Client: My target has a phenylalanine set between two prolines in a loop, and I have a nanobody modelled against it. The target is the large ribosomal subunit protein eL30 from Thermoprotei.

Target sequence: MSSKTVSLDDEIRLLIKTGKVIIGAKRAVRALKIGKAKGVVIADKIPPWIEGDVLYYAKLGGVKVIRYGKTSYELGTTCGKPFPISTIAILDPGESRLLEEGE

Starting nanobody: QVQLQESGGGLVQAGGSLRLSCTASGRTSSLYHVGWFRQAPGKEREFVATVFLPNGATDYADSVKGRFTISRDNAKNTVYLQMNSLKPEDTAVYYCAADDEEDPPYGDQYEYWGQGTQVTVSS

In silico complex, binder last:
């Protein structure tokens, strides 16, 4: 018997490859405000005003917040970019399981 | 508000070189990313290169790696695209794009765009 666990990094890579996203704190908040975001990923230790806005509008819209648990530079690397990424709004998860219900 | 003006386009023979310039005016201190896109007739606009202004990190499309170099001159609010070993396939209108969020835009979701400059590479 064997089983495989898909890491958060792998789910984010799959999201980028197969889904539709908006990257950037301001752009993500805008998507949350108008109800287009189905979920949002945030990096660890991002500026408090970014985190505050994302959490507020996600709560208002009932949108899942996924905490990456690593820095914005690590999230950037996972997304294949040499730049920091603080916030990713999910418009379409594609084949990624990031928005599936669970604990 | 930011305005971008491209210059340096023109006609060049295959194997030649050109340097494009993108000069920014307005609220330029708010910019984090400046990049280049290009569009050939009948094709979708495609990414060419970008630079992250705080630390100078760069990214390039695979089709131009090793031939094109993006660089910046913060004192002049100018970003350059040095294009070497040009091919007929590089013929396009080249657009400068800039963004004022620290996170990189996805795809071509840049906030500010120039008017474009024509680059034509003849064989």
């Amino acid at each position: 018997m064997s089983s495989k666990t898909v890491s958060l990094d792998d789910e984010i890579r799959l999201l980028i490859k197969t889904g539709k996203v908006i990257i950037g704190a301001k752009r993500a908040v805008r998507a949350l405000k108008i109800g287009k975001a189905k979920g949002v990923v945030i990096a660890d230790k991002i500026p408090p005003w970014i985190e505050g806005d994302v959490l507020y509008y996600a709560k208002l819209g009932g949108v899942k917040v996924i905490r990456y648990g690593k820095t914005s530079y690590e999230l950037g690397t996972t997304c294949g970019k040499p730049f920091p990424i603080s916030t990713i709004a999910i418009l379409d998860p594609g084949e990624s399981r990031l928005l599936e219900e669970g604990e | 508000q930011v305005q971008l003006q491209e210059s340096g386009g023109g006609l060049v023979q295959a194997g030649g070189s050109l340097r494009l310039s993108c000069t920014a005016s307005g609220r330029t201190s708010s910019l984090y990313h400046v990049g280049w896109f290009r569009q050939a007739p009948g094709k979708e606009r495609e990414f060419v290169a970008t630079v992250f202004l705080p630390n100078g990190a760069t990214d390039y499309a695979d089709s131009v790696k090793g031939r094109f170099t993006i660089s910046r001159d913060n004192a002049k609010n100018t970003v350059y695209l040095q294009m070497n070993s040009l091919k007929p396939e590089d013929t396009a209108v080249y657009y400068c794009a800039a963004d004022d969020e620290e996170d990189p835009p996805y795809g071509d979701q840049y906030e500010y765009w120039g008017q474009g400059t024509q680059v034509t590479v003849s064989s």

How do they meet?

Consultant: The structures and binding outcomes here all come from computation, not experiment. Numbering runs sequentially along each chain, with no antibody scheme. That phenylalanine is target F83, surrounded by the binder's H33 from CDR1 and T50, F52, A57 and D59 from CDR2. Binder D59 also forms a salt bridge with target K81. CDR3 lies along target P84 to T87 and reaches I23 and the helix carrying K26 and R27.

Client: What is the expected binding outcome of T58R, D99S and P105A together?

Consultant: Probably diminished binding, so the starting design remains the template we build on. In CDR2, T58 only grazes target P82 and F83. In CDR3, D99 forms a salt bridge with target R27, and P105 rests against the same arginine. The variant has no reliable bound model. Losing an acid and a rigid proline could both matter, but the substitutions can't be judged separately.

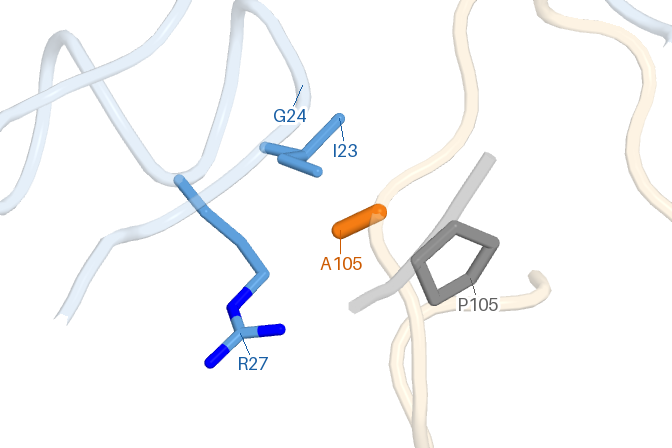
Binder P105A near target I23, G24 and R27, with the old side chain gray, the new one orange and target residues blue. The close-ups each come from a single predicted structure, whose polar contacts are dashed; the text counts only contacts that most of the models share.

Client: D99G alone: keep or toss, binding-wise?

Consultant: Toss; predicted binding worsens. Glycine has no carboxylate to pair with target R27 and makes the loop more flexible. The complex can't be modelled with confidence, so the cause is an inference, but both variants lacking this acid fare worse.

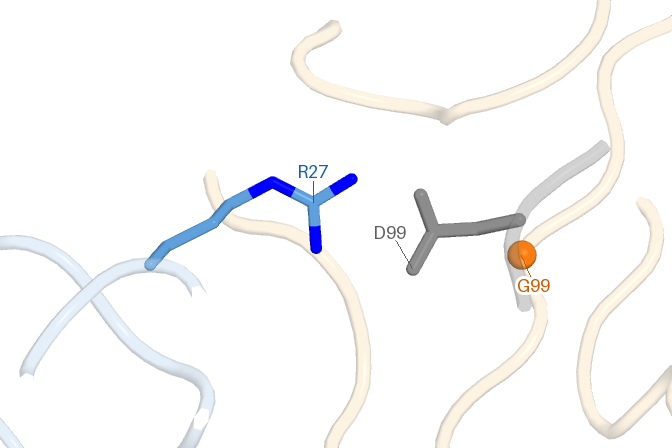
Binder D99G beside target R27.

Client: Is E102K something I'd regret ordering?

Consultant: Probably; binding is predicted to get worse. E102, in CDR3, only brushes target P84, and the lysine variant finds no convincing placement. That faint contact explains little. A positive charge may be unwelcome at a site bearing K26, R27 and K81.

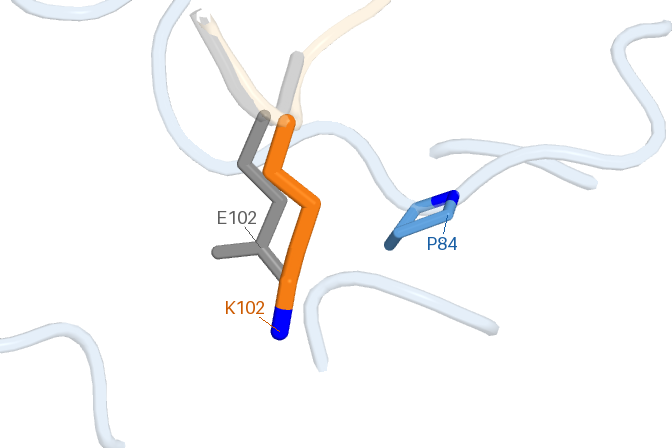
Binder E102K beside target P84.

Client: What should I expect from P104F?

Consultant: Probably improved binding, and this variant becomes the template. The CDR3 proline lies against target F83 and I85. Phenylalanine packs against K81 and F83 and adds a backbone-to-backbone hydrogen bond with P84. Proline lacks an amide hydrogen, so replacing it may permit that bond while the ring supplies a broad nonpolar surface. Binder D103 also gains a hydrogen bond to the target's A25 backbone, though binder D59 loses its packing on P82, and P105 its packing on R27.

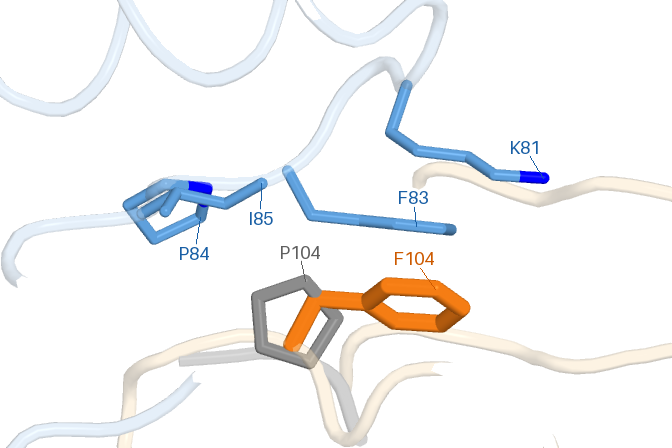
Binder P104F with target K81, F83, P84 and I85.

Client: N55Y, A57K and F104Y together: keep or toss?

Consultant: Either. Predicted binding is about the same, so the template stays. In CDR2, N55 skims target Y73, while tyrosine there makes no lasting contact. K57 adds target P82 to alanine's contact with F83. Y104 preserves the phenylalanine's packing and backbone bond, which suggests either ring fits, although opposing effects could be cancelling.

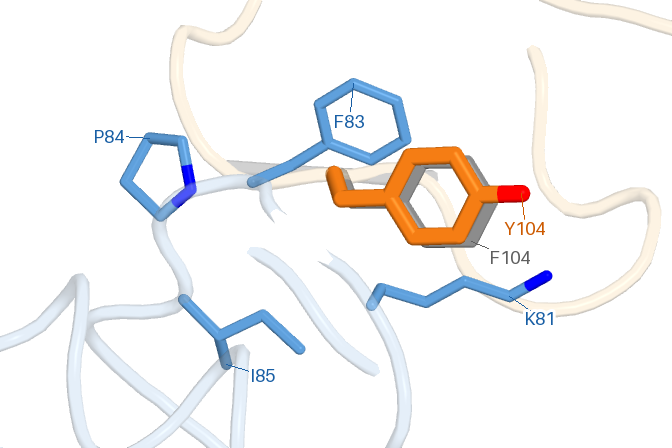
Binder F104Y with target K81, F83, P84 and I85.

Client: Would I regret ordering Y106A?

Consultant: Not really; modelled binding is essentially unchanged, and the template keeps its tyrosine. That CDR3 ring covers target V21 and I23, whereas alanine touches only I23. The extra coverage apparently contributes little.

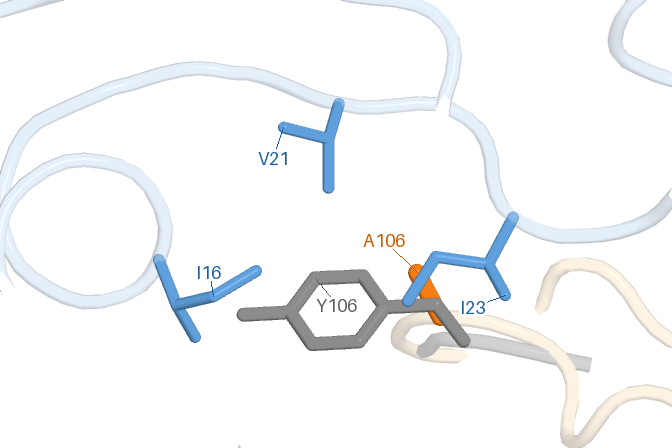
Binder Y106A near target I16, V21 and I23.

Client: What is the expected outcome of A57L?

Consultant: Probably unchanged binding, so it isn't carried forward. Alanine sits against target F83, while leucine only glances off P82 and F83. A larger hydrophobic side chain seems to offer little unless it settles onto the surface.

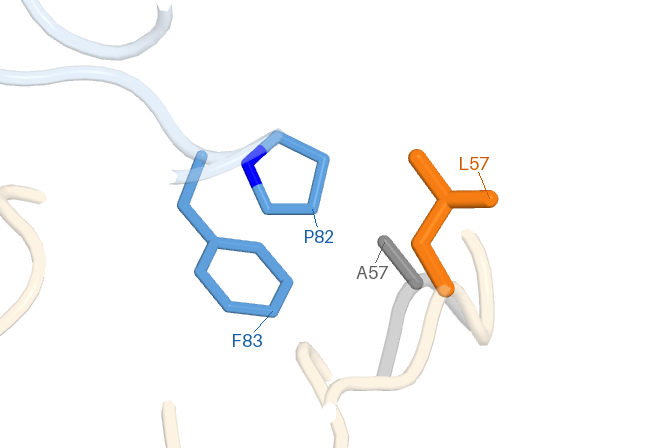
Binder A57L beside target P82 and F83.

Client: Keep or toss Y106L?

Consultant: Either; the prediction hardly moves, and the template stands. Like alanine, leucine keeps target I23 and gives up V21. Binder Q109 picks up a contact with target R27, with no evident benefit. Position 106 appears tolerant of quite different sizes.

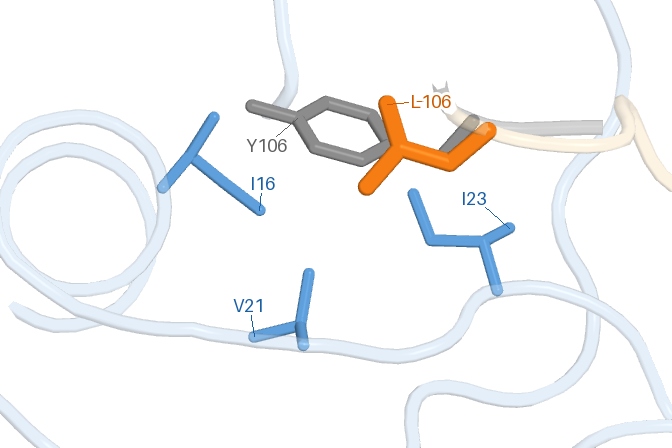
Binder Y106L near target I16, V21 and I23.

Client: Is D103M an order I'd regret?

Consultant: Probably; predicted binding gets far worse. This CDR3 aspartate nestles against target G24, I85 and S86, and hydrogen-bonds to the backbones of A25, S86 and T87 and to the S86 side chain. The methionine variant yields no trustworthy complex. A short carboxylate suits a cluster of hydrogen-bond donors, which methionine presumably leaves unsatisfied.

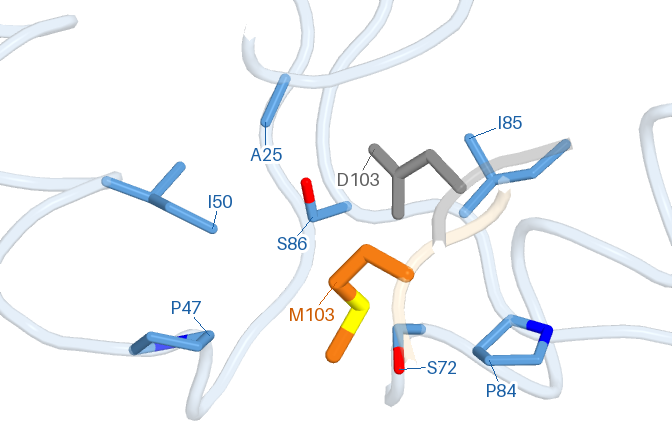
Binder D103M with target A25, P47, I50, S72, P84, I85 and S86.

Client: What binding do you expect with D103F?

Consultant: Probably diminished binding, though less severely than with methionine. The template keeps D103. The ring packs against target P47, I50, S72, P84 and S86, but the aspartate's hydrogen bonds are gone. Elsewhere, binder D99 gains a salt bridge with target K26, and binder Y106 a backbone bond with target I23. These new contacts apparently can't repay the loss of the polar network.

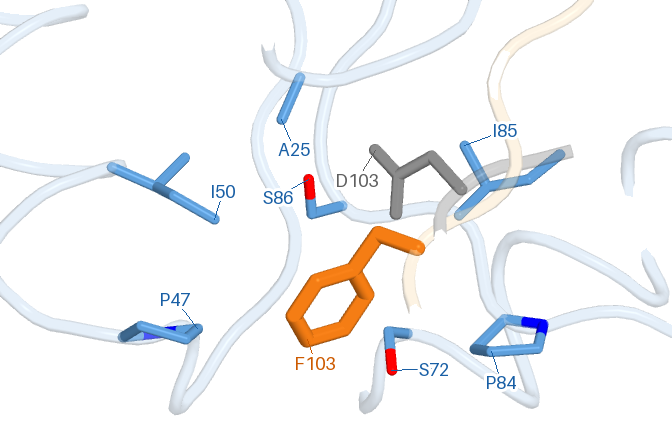
Binder D103F with target A25, P47, I50, S72, P84, I85 and S86.

Client: E102M, F104I and P105T: keep or toss?

Consultant: Toss; computed binding is far worse. In the template, E102 leans on target P84, F104 holds K81, F83 and P84, and P105 just reaches R27. The variant has no dependable bound arrangement. It removes a charge, a ring and a backbone constraint from one short stretch of CDR3, and any of them could be responsible.

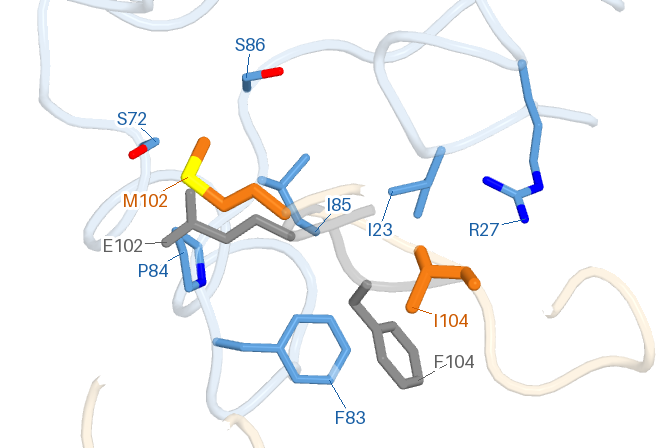
Binder F104I and E102M with target I23, R27, S72, F83, P84, I85 and S86.

Client: Would I regret F52L, F104V and Q109E together?

Consultant: Probably; binding is expected to fall sharply. Binder F52 packs against target F83 and P84, F104 meets the same loop, and Q109 in CDR3 has a backbone hydrogen bond to target R27. No credible complex emerges for the variant. Removing both rings around F83 is a plausible cause, though no substitution is isolated.

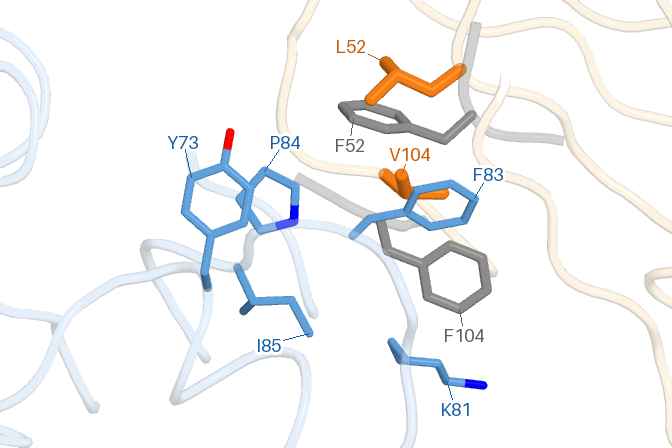
Binder F104V and F52L with target Y73, K81, F83, P84 and I85.

Client: What is the expected outcome of F52I alone?

Consultant: Probably greatly diminished binding. The phenylalanine's contacts with target F83 and P84 give way to a model too uncertain to read. Isoleucine is still hydrophobic, so shape likely matters: a flat ring can lie against both an aromatic side chain and a proline. That also fits the variant containing F52L.

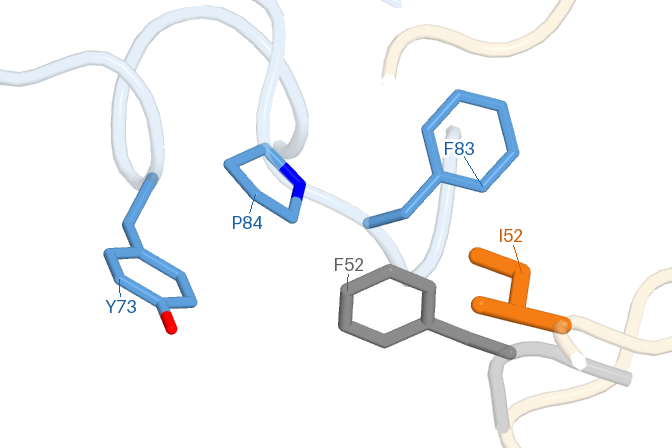
Binder F52I with target Y73, F83 and P84.

Client: A57I: keep or toss?

Consultant: Keep; predicted binding improves, and this is the new template. Isoleucine extends alanine's contact with target F83 to P82. Branching close to the backbone may place its bulk where leucine's doesn't settle. Lysine reaches both residues too, in a combined variant with no gain, so contacts alone don't explain the result.

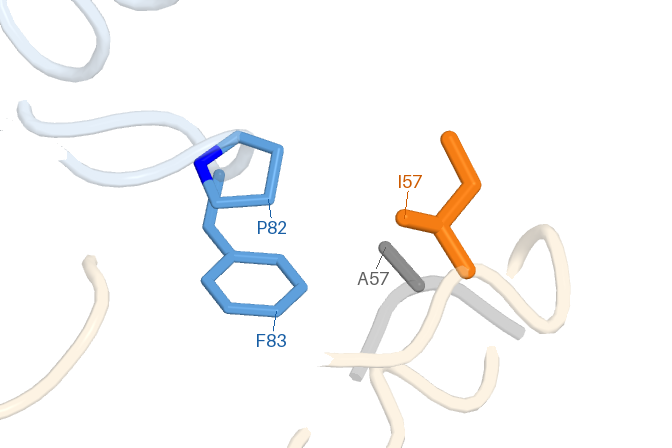
Binder A57I beside target P82 and F83.

Client: Is T50I with D103Q and Y106I something I'd regret?

Consultant: Probably; the prediction is far worse. Binder T50 touches target F83, D103 makes its hydrogen bonds around S86, and Y106 covers V21 and I23 while bonding to the I16 backbone. The variant can't be placed reliably. Glutamine is longer than aspartate and uncharged, so the other results at 103 make it a suspect, but either isoleucine could contribute.

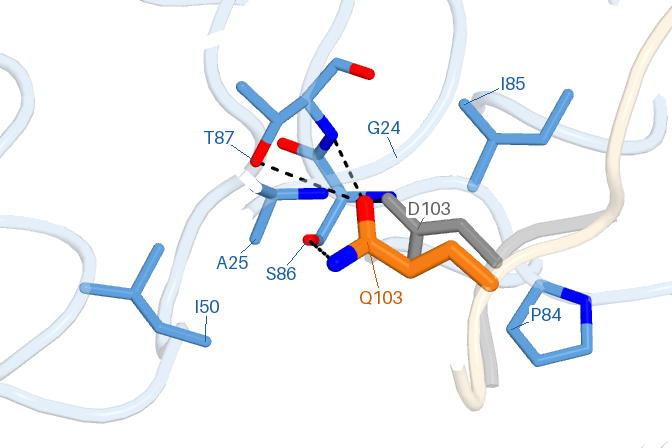
Binder D103Q with target G24, A25, I50, P84, I85, S86 and T87.

Client: What do you expect from H33Y?

Consultant: Probably unchanged binding, so the template stays. Histidine and tyrosine both rest against target F83, one ring seemingly serving as well as the other. Binder D103 gains a backbone hydrogen bond to target R27, while binder Y106 slips off V21.

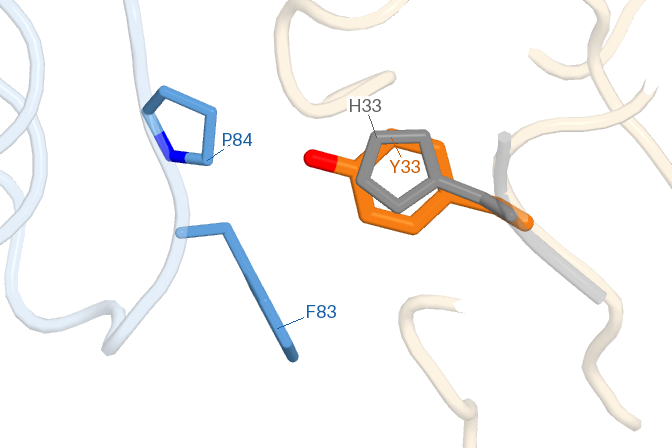
Binder H33Y beside target F83 and P84.

Client: H33Y, Y106A and Q109G together: keep or toss?

Consultant: Keep; modelled binding improves, and all three enter the template. Y33 stays on target F83. A106 retains I23 but gives up V21 and the bond to I16. Q109's hydrogen bonds to the target's V21 and I23 backbones are replaced by a bond from the G109 backbone to K26.

The surroundings shift too. Binder D99 switches its salt bridge from target R27 to K26, E102 hydrogen-bonds to target Y73, and F104 adds target I85. Meanwhile binder I57 leaves F83 and E101 leaves G24. Smaller side chains may let CDR3 settle differently. H33Y alone is neutral, as is Y106A on an earlier template, but Q109G never appears alone, so the gain belongs to the combination.

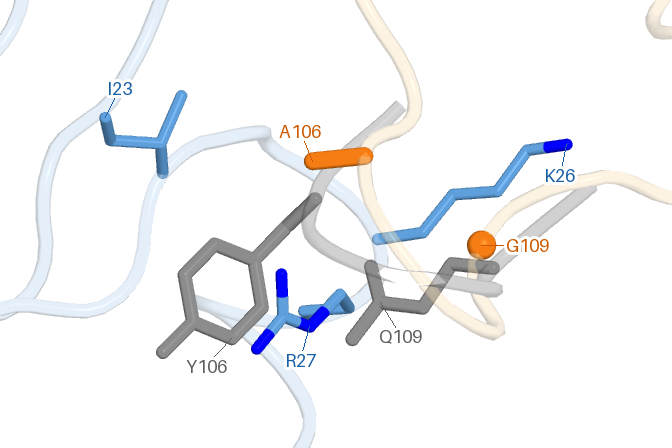
Binder Q109G and Y106A near target I23, K26 and R27, with the old binder laid onto the new pose.

Client: Which design comes out best overall?

Consultant: That one, carrying H33Y, A57I, P104F, Y106A and Q109G. Its interface is confidently modelled, and its predicted binding is far better than the starting design's.

Final sequence: QVQLQESGGGLVQAGGSLRLSCTASGRTSSLYYVGWFRQAPGKEREFVATVFLPNGITDYADSVKGRFTISRDNAKNTVYLQMNSLKPEDTAVYYCAADDEEDFPAGDGYEYWGQGTQVTVSS

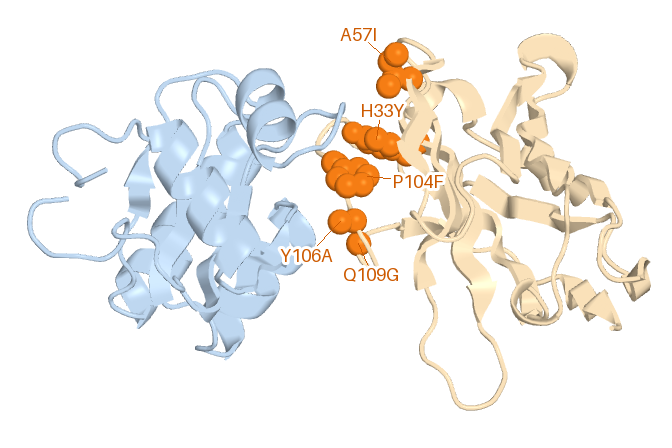
The whole final complex, with the target pale blue, the binder pale orange and side chains that differ from the start as orange spheres.

Client: So what does this target want from a binder?

Consultant: The predictions favor enclosing target F83 and its neighbouring prolines, with phenylalanine at binder 52, an aromatic residue at 104 whose backbone bonds to P84, and isoleucine at 57 against P82. Histidine or tyrosine serves at 33, and 106 needs only modest contact with target I23.

They also favor aspartate at 103 for hydrogen bonds around target A25 and S86, and acids facing the basic residues. In the final model, binder D59 pairs with K81, D99 and E111 with K26, and D108 with R27. Small residues at 106 and 109 do well together alongside Y33.

They argue against an aliphatic replacement for F52, trading D103 for hydrophobic bulk, removing the acid at 99, or putting lysine at 102.